Biochemist: How does an antibody fit a surface where glutamates, which are costly to strip of water, lie beside oily side chains? That is the problem at this site on a gammaproteobacterial reactive intermediate/imine deaminase.

The target sequence: MELVQGFSEQTHQVFKNIKAVVEAAGGNMDQLVKLNIFVMDLANFATLNEIMAEYFTQPYPARAAVQVAGLPKGAEVEIEAILDLSS

The starting antibody Fv: VH: QVQLVQSGAEVKKPGASVKLSCKASGYTFTEYFMNWVRQAPGQGLEWIGRILAHDGSTSYAQKFQGRATLTADESTSTAYMELSSLRSEDTAVYFCARLISGPFVLYFDYWGQGTLVTVSS VL: DIQMTQSPSSLSASVGDRVTITCRASQSVKNLLNWYQQKPGKAPKLLIYAASTLESGVPSRFSGSGSGTDFTLTISSLQPEDFATYYCQQRRKRTSTFGQGTKVEIK

Structural biologist: All structures and outcomes here, however reasonable, are computed rather than measured. H: and L: mark the antibody's heavy and light chains, numbered sequentially, and unprefixed residues are the target's. Each round starts from, and is judged against, the best design so far, the reference.

Biochemist: What comes of L:Glu55→Gln with L:Lys93→Pro?

Structural biologist: The pair scores below the reference. In CDR-L3, proline rests against Glu50 and Glu54 but lacks lysine's backbone hydrogen bond to Glu54, and neighboring L:Arg92 loses its salt bridge. Position L:55 makes no lasting contact either way.

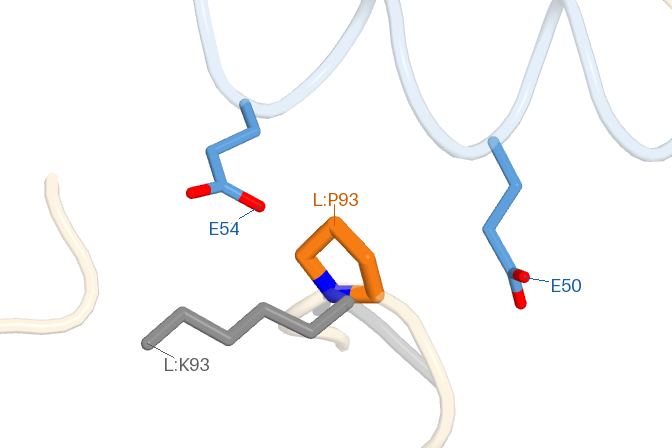
L:Lys93→Pro beside Glu50 and Glu54, with the old side chain gray, the new one orange and target residues blue. These views use one predicted model apiece and draw its polar contacts as dashes; the text follows the consensus of the predictions, so the two can differ.

Biochemist: And H:Phe33→Tyr with L:Leu32→Ala?

Structural biologist: They are predicted to be harmful. The CDR-H1 tyrosine adds hydrogen bonds to Thr47 and Glu50, but in CDR-L1 alanine gives up leucine's contact with Ala53, and L:Lys30 stops bonding to the target backbone. Those losses may outweigh the gain.

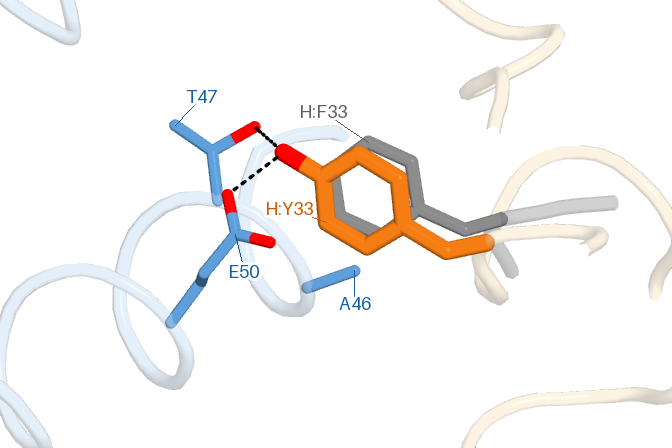
H:Phe33→Tyr with Ala46, Thr47 and Glu50.

Biochemist: What about L:Arg91→Asn and L:Lys93→Leu?

Structural biologist: They are predicted to be harmless, with no advantage, so the reference stays. The L:91 salt bridge to Glu50 disappears, suggesting it is dispensable, while leucine preserves lysine's backbone bond and packing with Glu54.

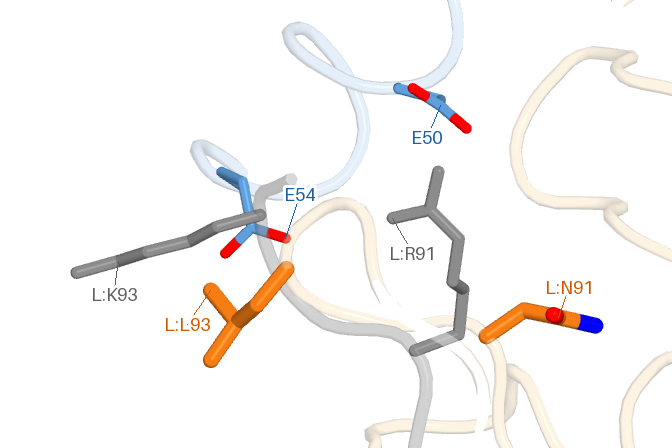
L:Arg91→Asn and L:Lys93→Leu with Glu50 and Glu54.

Biochemist: How do H:Pro103→Trp and H:Phe104→Trp fare in CDR-H3?

Structural biologist: They are favored by the calculation and enter the reference. Where proline meets only Arg63, H:Trp103 also reaches Ile37, Phe45, Leu48, Met52 and Ala65, plausibly burying a hydrophobic patch spanning helix and strands. H:Trp104 retains most of phenylalanine's partners and adds a backbone bond to Asn49. Their separate contributions are unresolved.

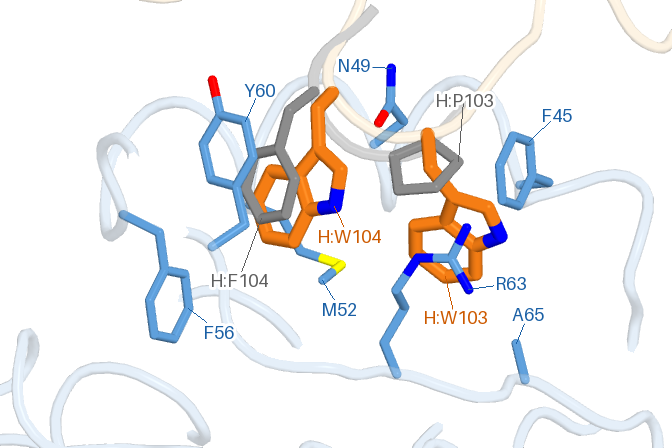
H:Pro103→Trp and H:Phe104→Trp among Phe45, Asn49, Met52, Phe56, Tyr60, Arg63 and Ala65.

Biochemist: What follows from H:Asp55→Arg with L:Arg94→His?

Structural biologist: A poorer predicted binder. The CDR-H2 aspartate only grazes Asn44, whereas arginine forms a salt bridge with Glu76. However, histidine largely surrenders the packing of L:Arg94 against Glu50, which the new bridge may not repay.

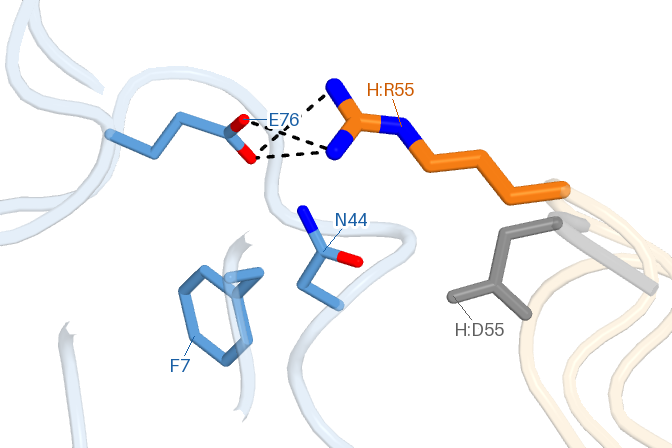
H:Asp55→Arg with Phe7, Asn44 and Glu76.

Biochemist: And H:Phe33→Val, L:Arg92→Tyr and L:Lys93→Arg together?

Structural biologist: They score far below the reference. Valine seems too small to replace a ring covering Ala46, Thr47 and Glu50. Meanwhile the Glu54 salt bridge shifts from L:92 to L:93, which loses its backbone bond.

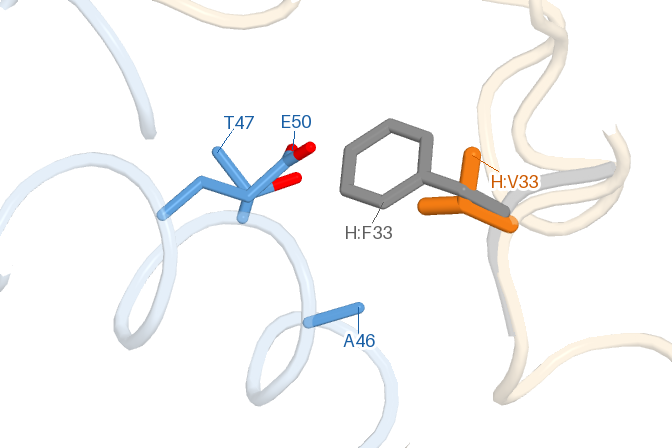
H:Phe33→Val with Ala46, Thr47 and Glu50.

Biochemist: What of L:Arg91→Tyr with L:Arg94→Lys?

Structural biologist: This pair is predicted to be helpful and is carried forward. Tyrosine replaces the Glu50 salt bridge with a hydrogen bond and packing, while lysine maintains the L:94 contact there. With H:Arg50 already supplying a countercharge, Glu50 may be well served by a neutral donor.

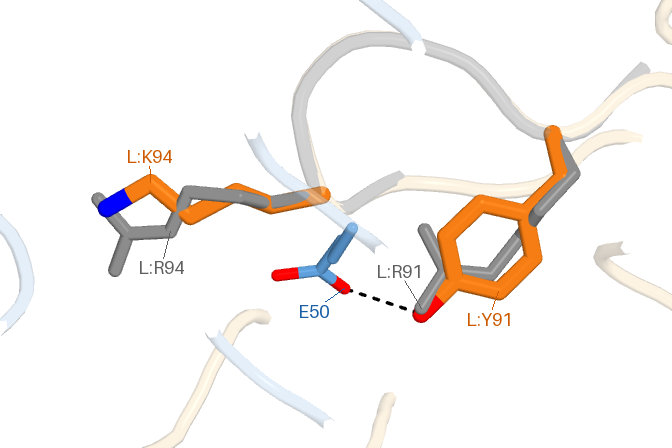
L:Arg91→Tyr and L:Arg94→Lys around Glu50.

Biochemist: Suppose the changes are H:Glu31→Ser, H:Trp104→Ile and L:Lys30→His?

Structural biologist: The calculation disfavors them. Serine loosens contact with Ala43, isoleucine gains Ala53 but loses Phe56, Pro61 and the Asn49 bond, and histidine lacks lysine's bonds to the Ala53 and Glu54 backbone. Any of these could matter.

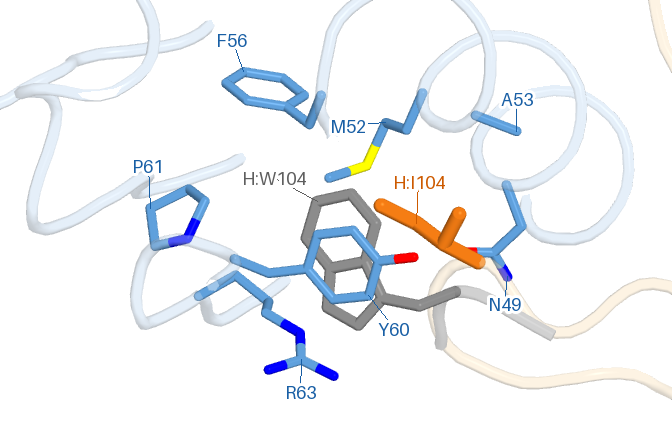
H:Trp104→Ile with Asn49, Met52, Ala53, Phe56, Tyr60 and Pro61.

Biochemist: How about H:Ile100→Asp, H:Ser101→Ala and L:Thr95→Gln?

Structural biologist: They score about level with the reference and are not kept. Alanine settles against Phe45, which serine only brushes, while the other positions have no steady partner before or after.

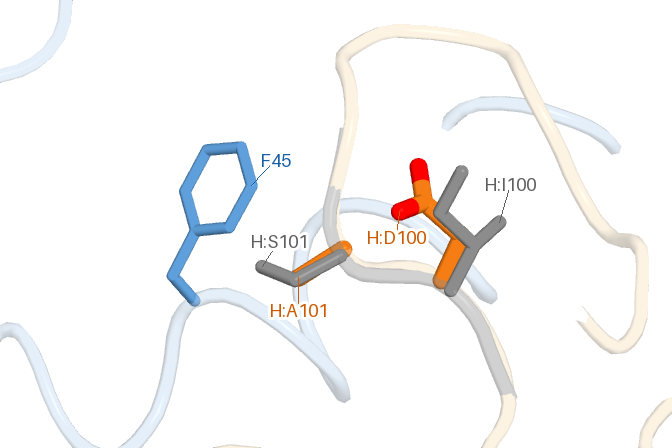
H:Ile100→Asp and H:Ser101→Ala with Phe45.

Biochemist: And H:Trp104→Gly with L:Lys30→Arg?

Structural biologist: That is a much poorer predicted binder. Arginine preserves lysine's bonds to the target backbone, so suspicion falls on glycine. It removes the ring lying against Met52, Phe56, Tyr60 and Pro61, and may slacken the loop, since H:Trp103 also leaves Ile37 and Phe45.

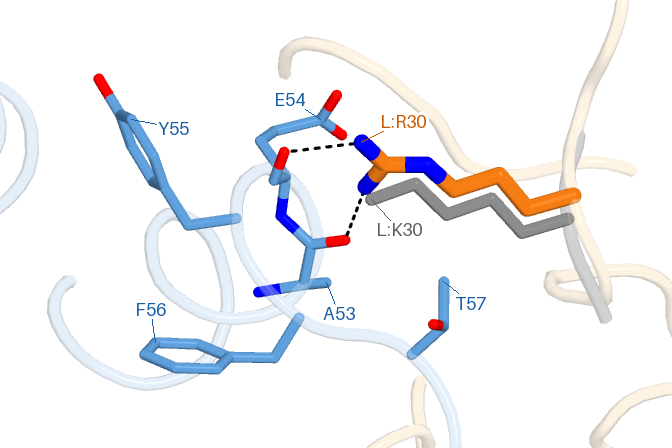
L:Lys30→Arg beside the target stretch from Ala53 to Thr57.

Biochemist: What do H:Phe33→Tyr, H:Trp103→Pro and L:Lys94→Gly do?

Structural biologist: Together they are predicted to be harmful. Proline again reaches only Arg63, and the loop's backbone bonds to Asn49 vanish. That fits an important role for H:Trp103, although glycine also loses packing against Glu50 and tyrosine adds a bond to Thr47.

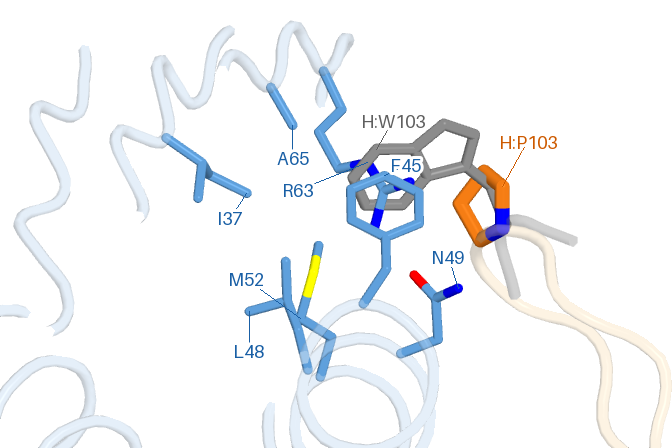
H:Trp103→Pro among Ile37, Phe45, Leu48, Met52, Arg63 and Ala65.

Biochemist: What about H:Gly102→Ser, L:Lys30→Gln and L:Arg92→His?

Structural biologist: The calculation is about indifferent, and the reference stands. Serine keeps glycine's backbone bond to Asn49, and glutamine bonds to the backbone of Phe56 instead of Ala53 and Glu54. Histidine drops the Glu54 salt bridge, which therefore looks nonessential.

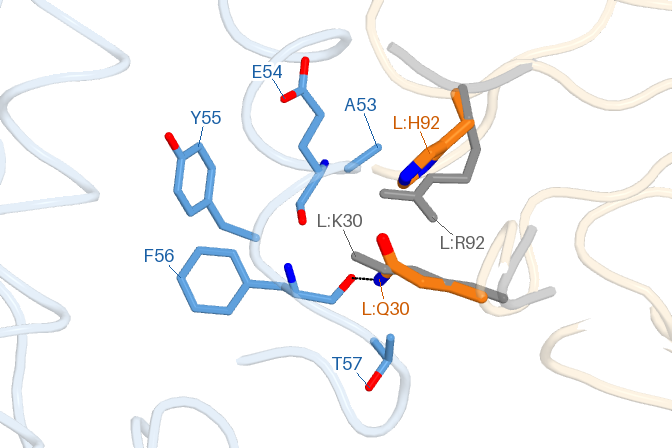
L:Lys30→Gln and L:Arg92→His with the target's Ala53 through Thr57.

Biochemist: And H:Glu31→Ser with H:Arg50→His?

Structural biologist: They are strongly disfavored by the calculation. Histidine in CDR-H2 scarcely reaches Glu50, so arginine's salt bridge is gone, and serine again loosens contact with Ala43. The bridge is the likelier cause, since the same serine appears in a milder setback.

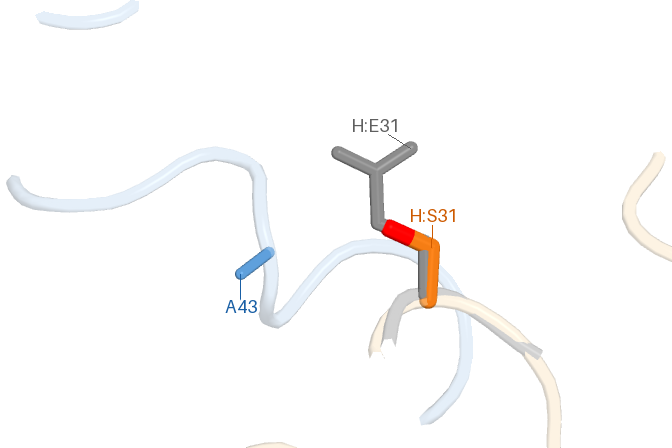
H:Glu31→Ser beside Ala43.

Biochemist: How does the round with H:Ser101→Phe, H:Leu106→Met and L:Lys30→Gln go?

Structural biologist: It scores below the reference. Phenylalanine and methionine turn glancing contacts into packing against Phase45's ring and Glu50, respectively. Glutamine stays against Thr57 but this time makes no bond to the target backbone, a possible source of the cost.

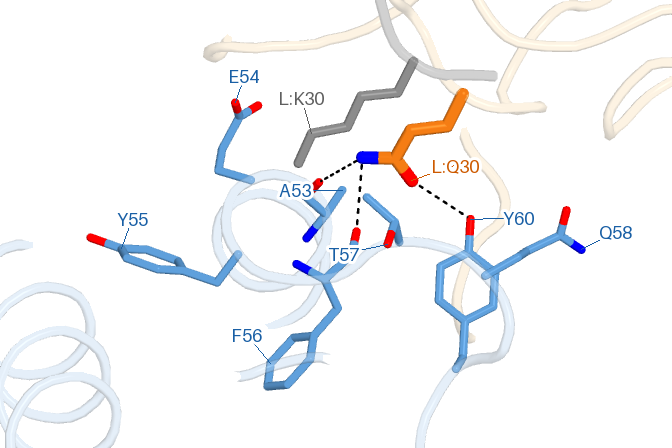
L:Lys30→Gln with Ala53, Glu54, Phe56, Thr57 and Gln58.

Biochemist: What happens with H:Phe33→Trp and L:Tyr91→Phe?

Structural biologist: They are predicted to be very harmful. Tryptophan retains Ala46 but loses Thr47 and Glu50, and phenylalanine lacks the hydroxyl for bonding to Glu50. L:Lys94 also leaves that glutamate, suggesting that its whole surrounding is disturbed.

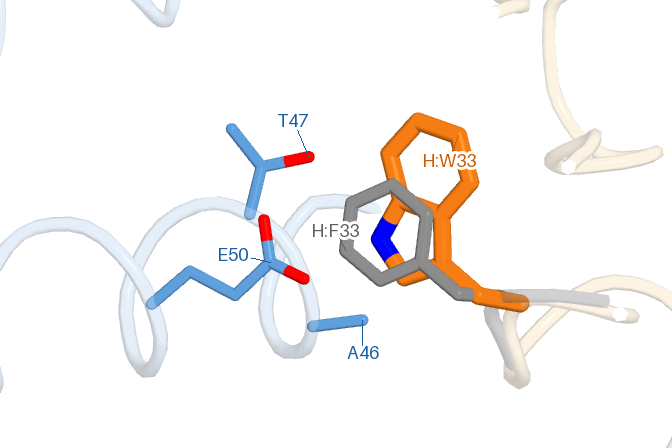
H:Phe33→Trp with Ala46, Thr47 and Glu50.

Biochemist: And H:Ser101→His with L:Lys93→Ser?

Structural biologist: The result is a poorer predicted binder. Histidine gains packing against Phe45, but serine loses the backbone bond to Glu54. Contacts from L:Lys30, L:Arg92 and L:Lys94 go too, so the light chain may sit less snugly.

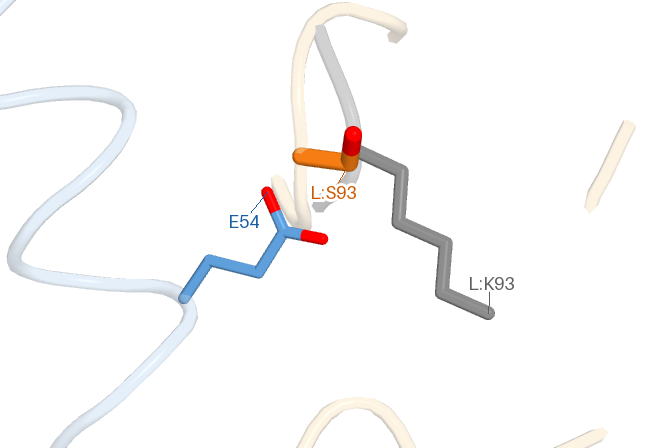
L:Lys93→Ser beside Glu54.

Biochemist: What about H:Ser101→Ala, L:Glu55→Gln and L:Arg92→Ile?

Structural biologist: This design scores above the reference and replaces it. Where serine skims Phe45, alanine lies against Ala46 and bonds through its backbone to Asn49, though H:Gly102 and H:Trp104 lose their Asn49 bonds. Isoleucine gives up the Glu54 salt bridge, L:55 remains without a partner, and L:Lys30 gains a bond to the Phe56 backbone. The contacts single out no cause.

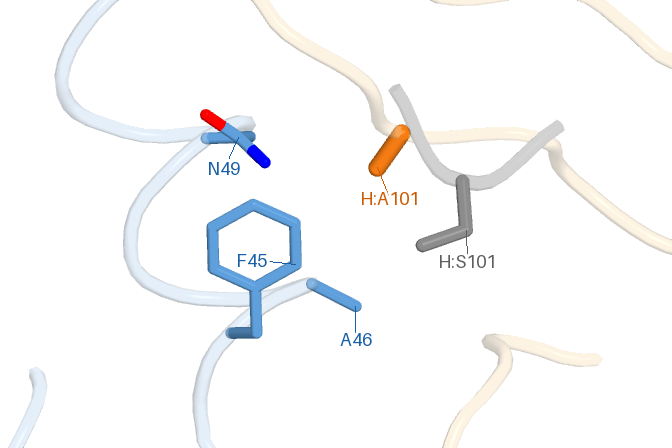
H:Ser101→Ala with Phe45, Ala46 and Asn49.

Biochemist: And H:Leu106→Thr with L:Leu32→Tyr?

Structural biologist: They score far below the new reference. Threonine loses leucine's packing against Glu50. Tyrosine still meets Ala53, but its bulk may displace neighbors, since the bonds from L:Tyr91 to Glu50 and L:Lys30 to Glu54 disappear.

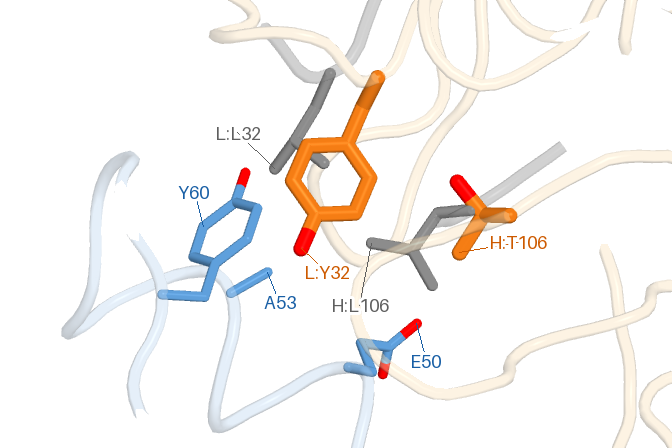
H:Leu106→Thr and L:Leu32→Tyr with Glu50, Ala53 and Tyr60.

Biochemist: Which design is best overall?

Structural biologist: The one carrying H:Ser101→Ala, H:Pro103→Trp, H:Phe104→Trp, L:Glu55→Gln, L:Arg91→Tyr, L:Arg92→Ile and L:Arg94→Lys. It is a far better predicted binder than the start, with a confidently modelled interface.

Its sequence: VH: QVQLVQSGAEVKKPGASVKLSCKASGYTFTEYFMNWVRQAPGQGLEWIGRILAHDGSTSYAQKFQGRATLTADESTSTAYMELSSLRSEDTAVYFCARLIAGWWVLYFDYWGQGTLVTVSS VL: DIQMTQSPSSLSASVGDRVTITCRASQSVKNLLNWYQQKPGKAPKLLIYAASTLQSGVPSRFSGSGSGTDFTLTISSLQPEDFATYYCQQYIKKTSTFGQGTKVEIK

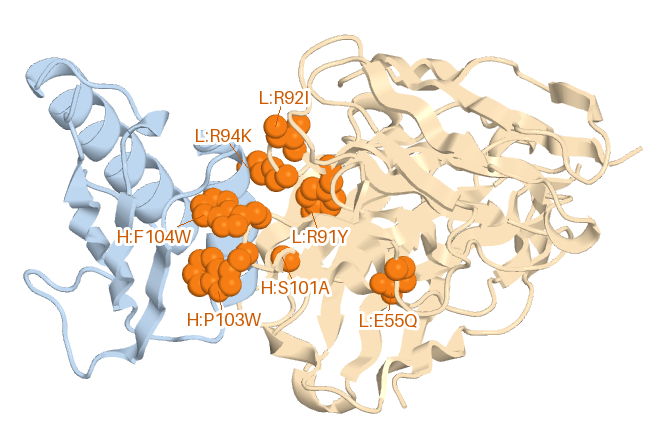
The whole final complex, target pale blue and binder pale orange, with side chains that differ from the start as orange spheres.

Biochemist: So what does this target want from a binder?

Structural biologist: The predictions favor large aromatics at H:103 and H:104, with one tryptophan covering Ile37, Phe45 and Met52 and the other reaching Phe56, Tyr60 and Pro61. A small alanine fits at H:101, where the backbone bonds to Asn49.

Around Glu50 they favor a salt bridge from H:Arg50, a hydroxyl from L:Tyr91, and packing from H:Phe33, H:Leu106 and L:Lys94. Near the helix end they favor a donor such as L:Lys30 for the target backbone, with leucine at L:32 against Ala53. Pairing every charge looks unnecessary, since the L:91 and L:92 salt bridges can go.

They disfavor designs that strip the CDR-H3 rings, shorten H:Arg50, put valine or tryptophan at H:33, or put alanine or tyrosine at L:32. Because the changes come in groups, each preference remains an inference.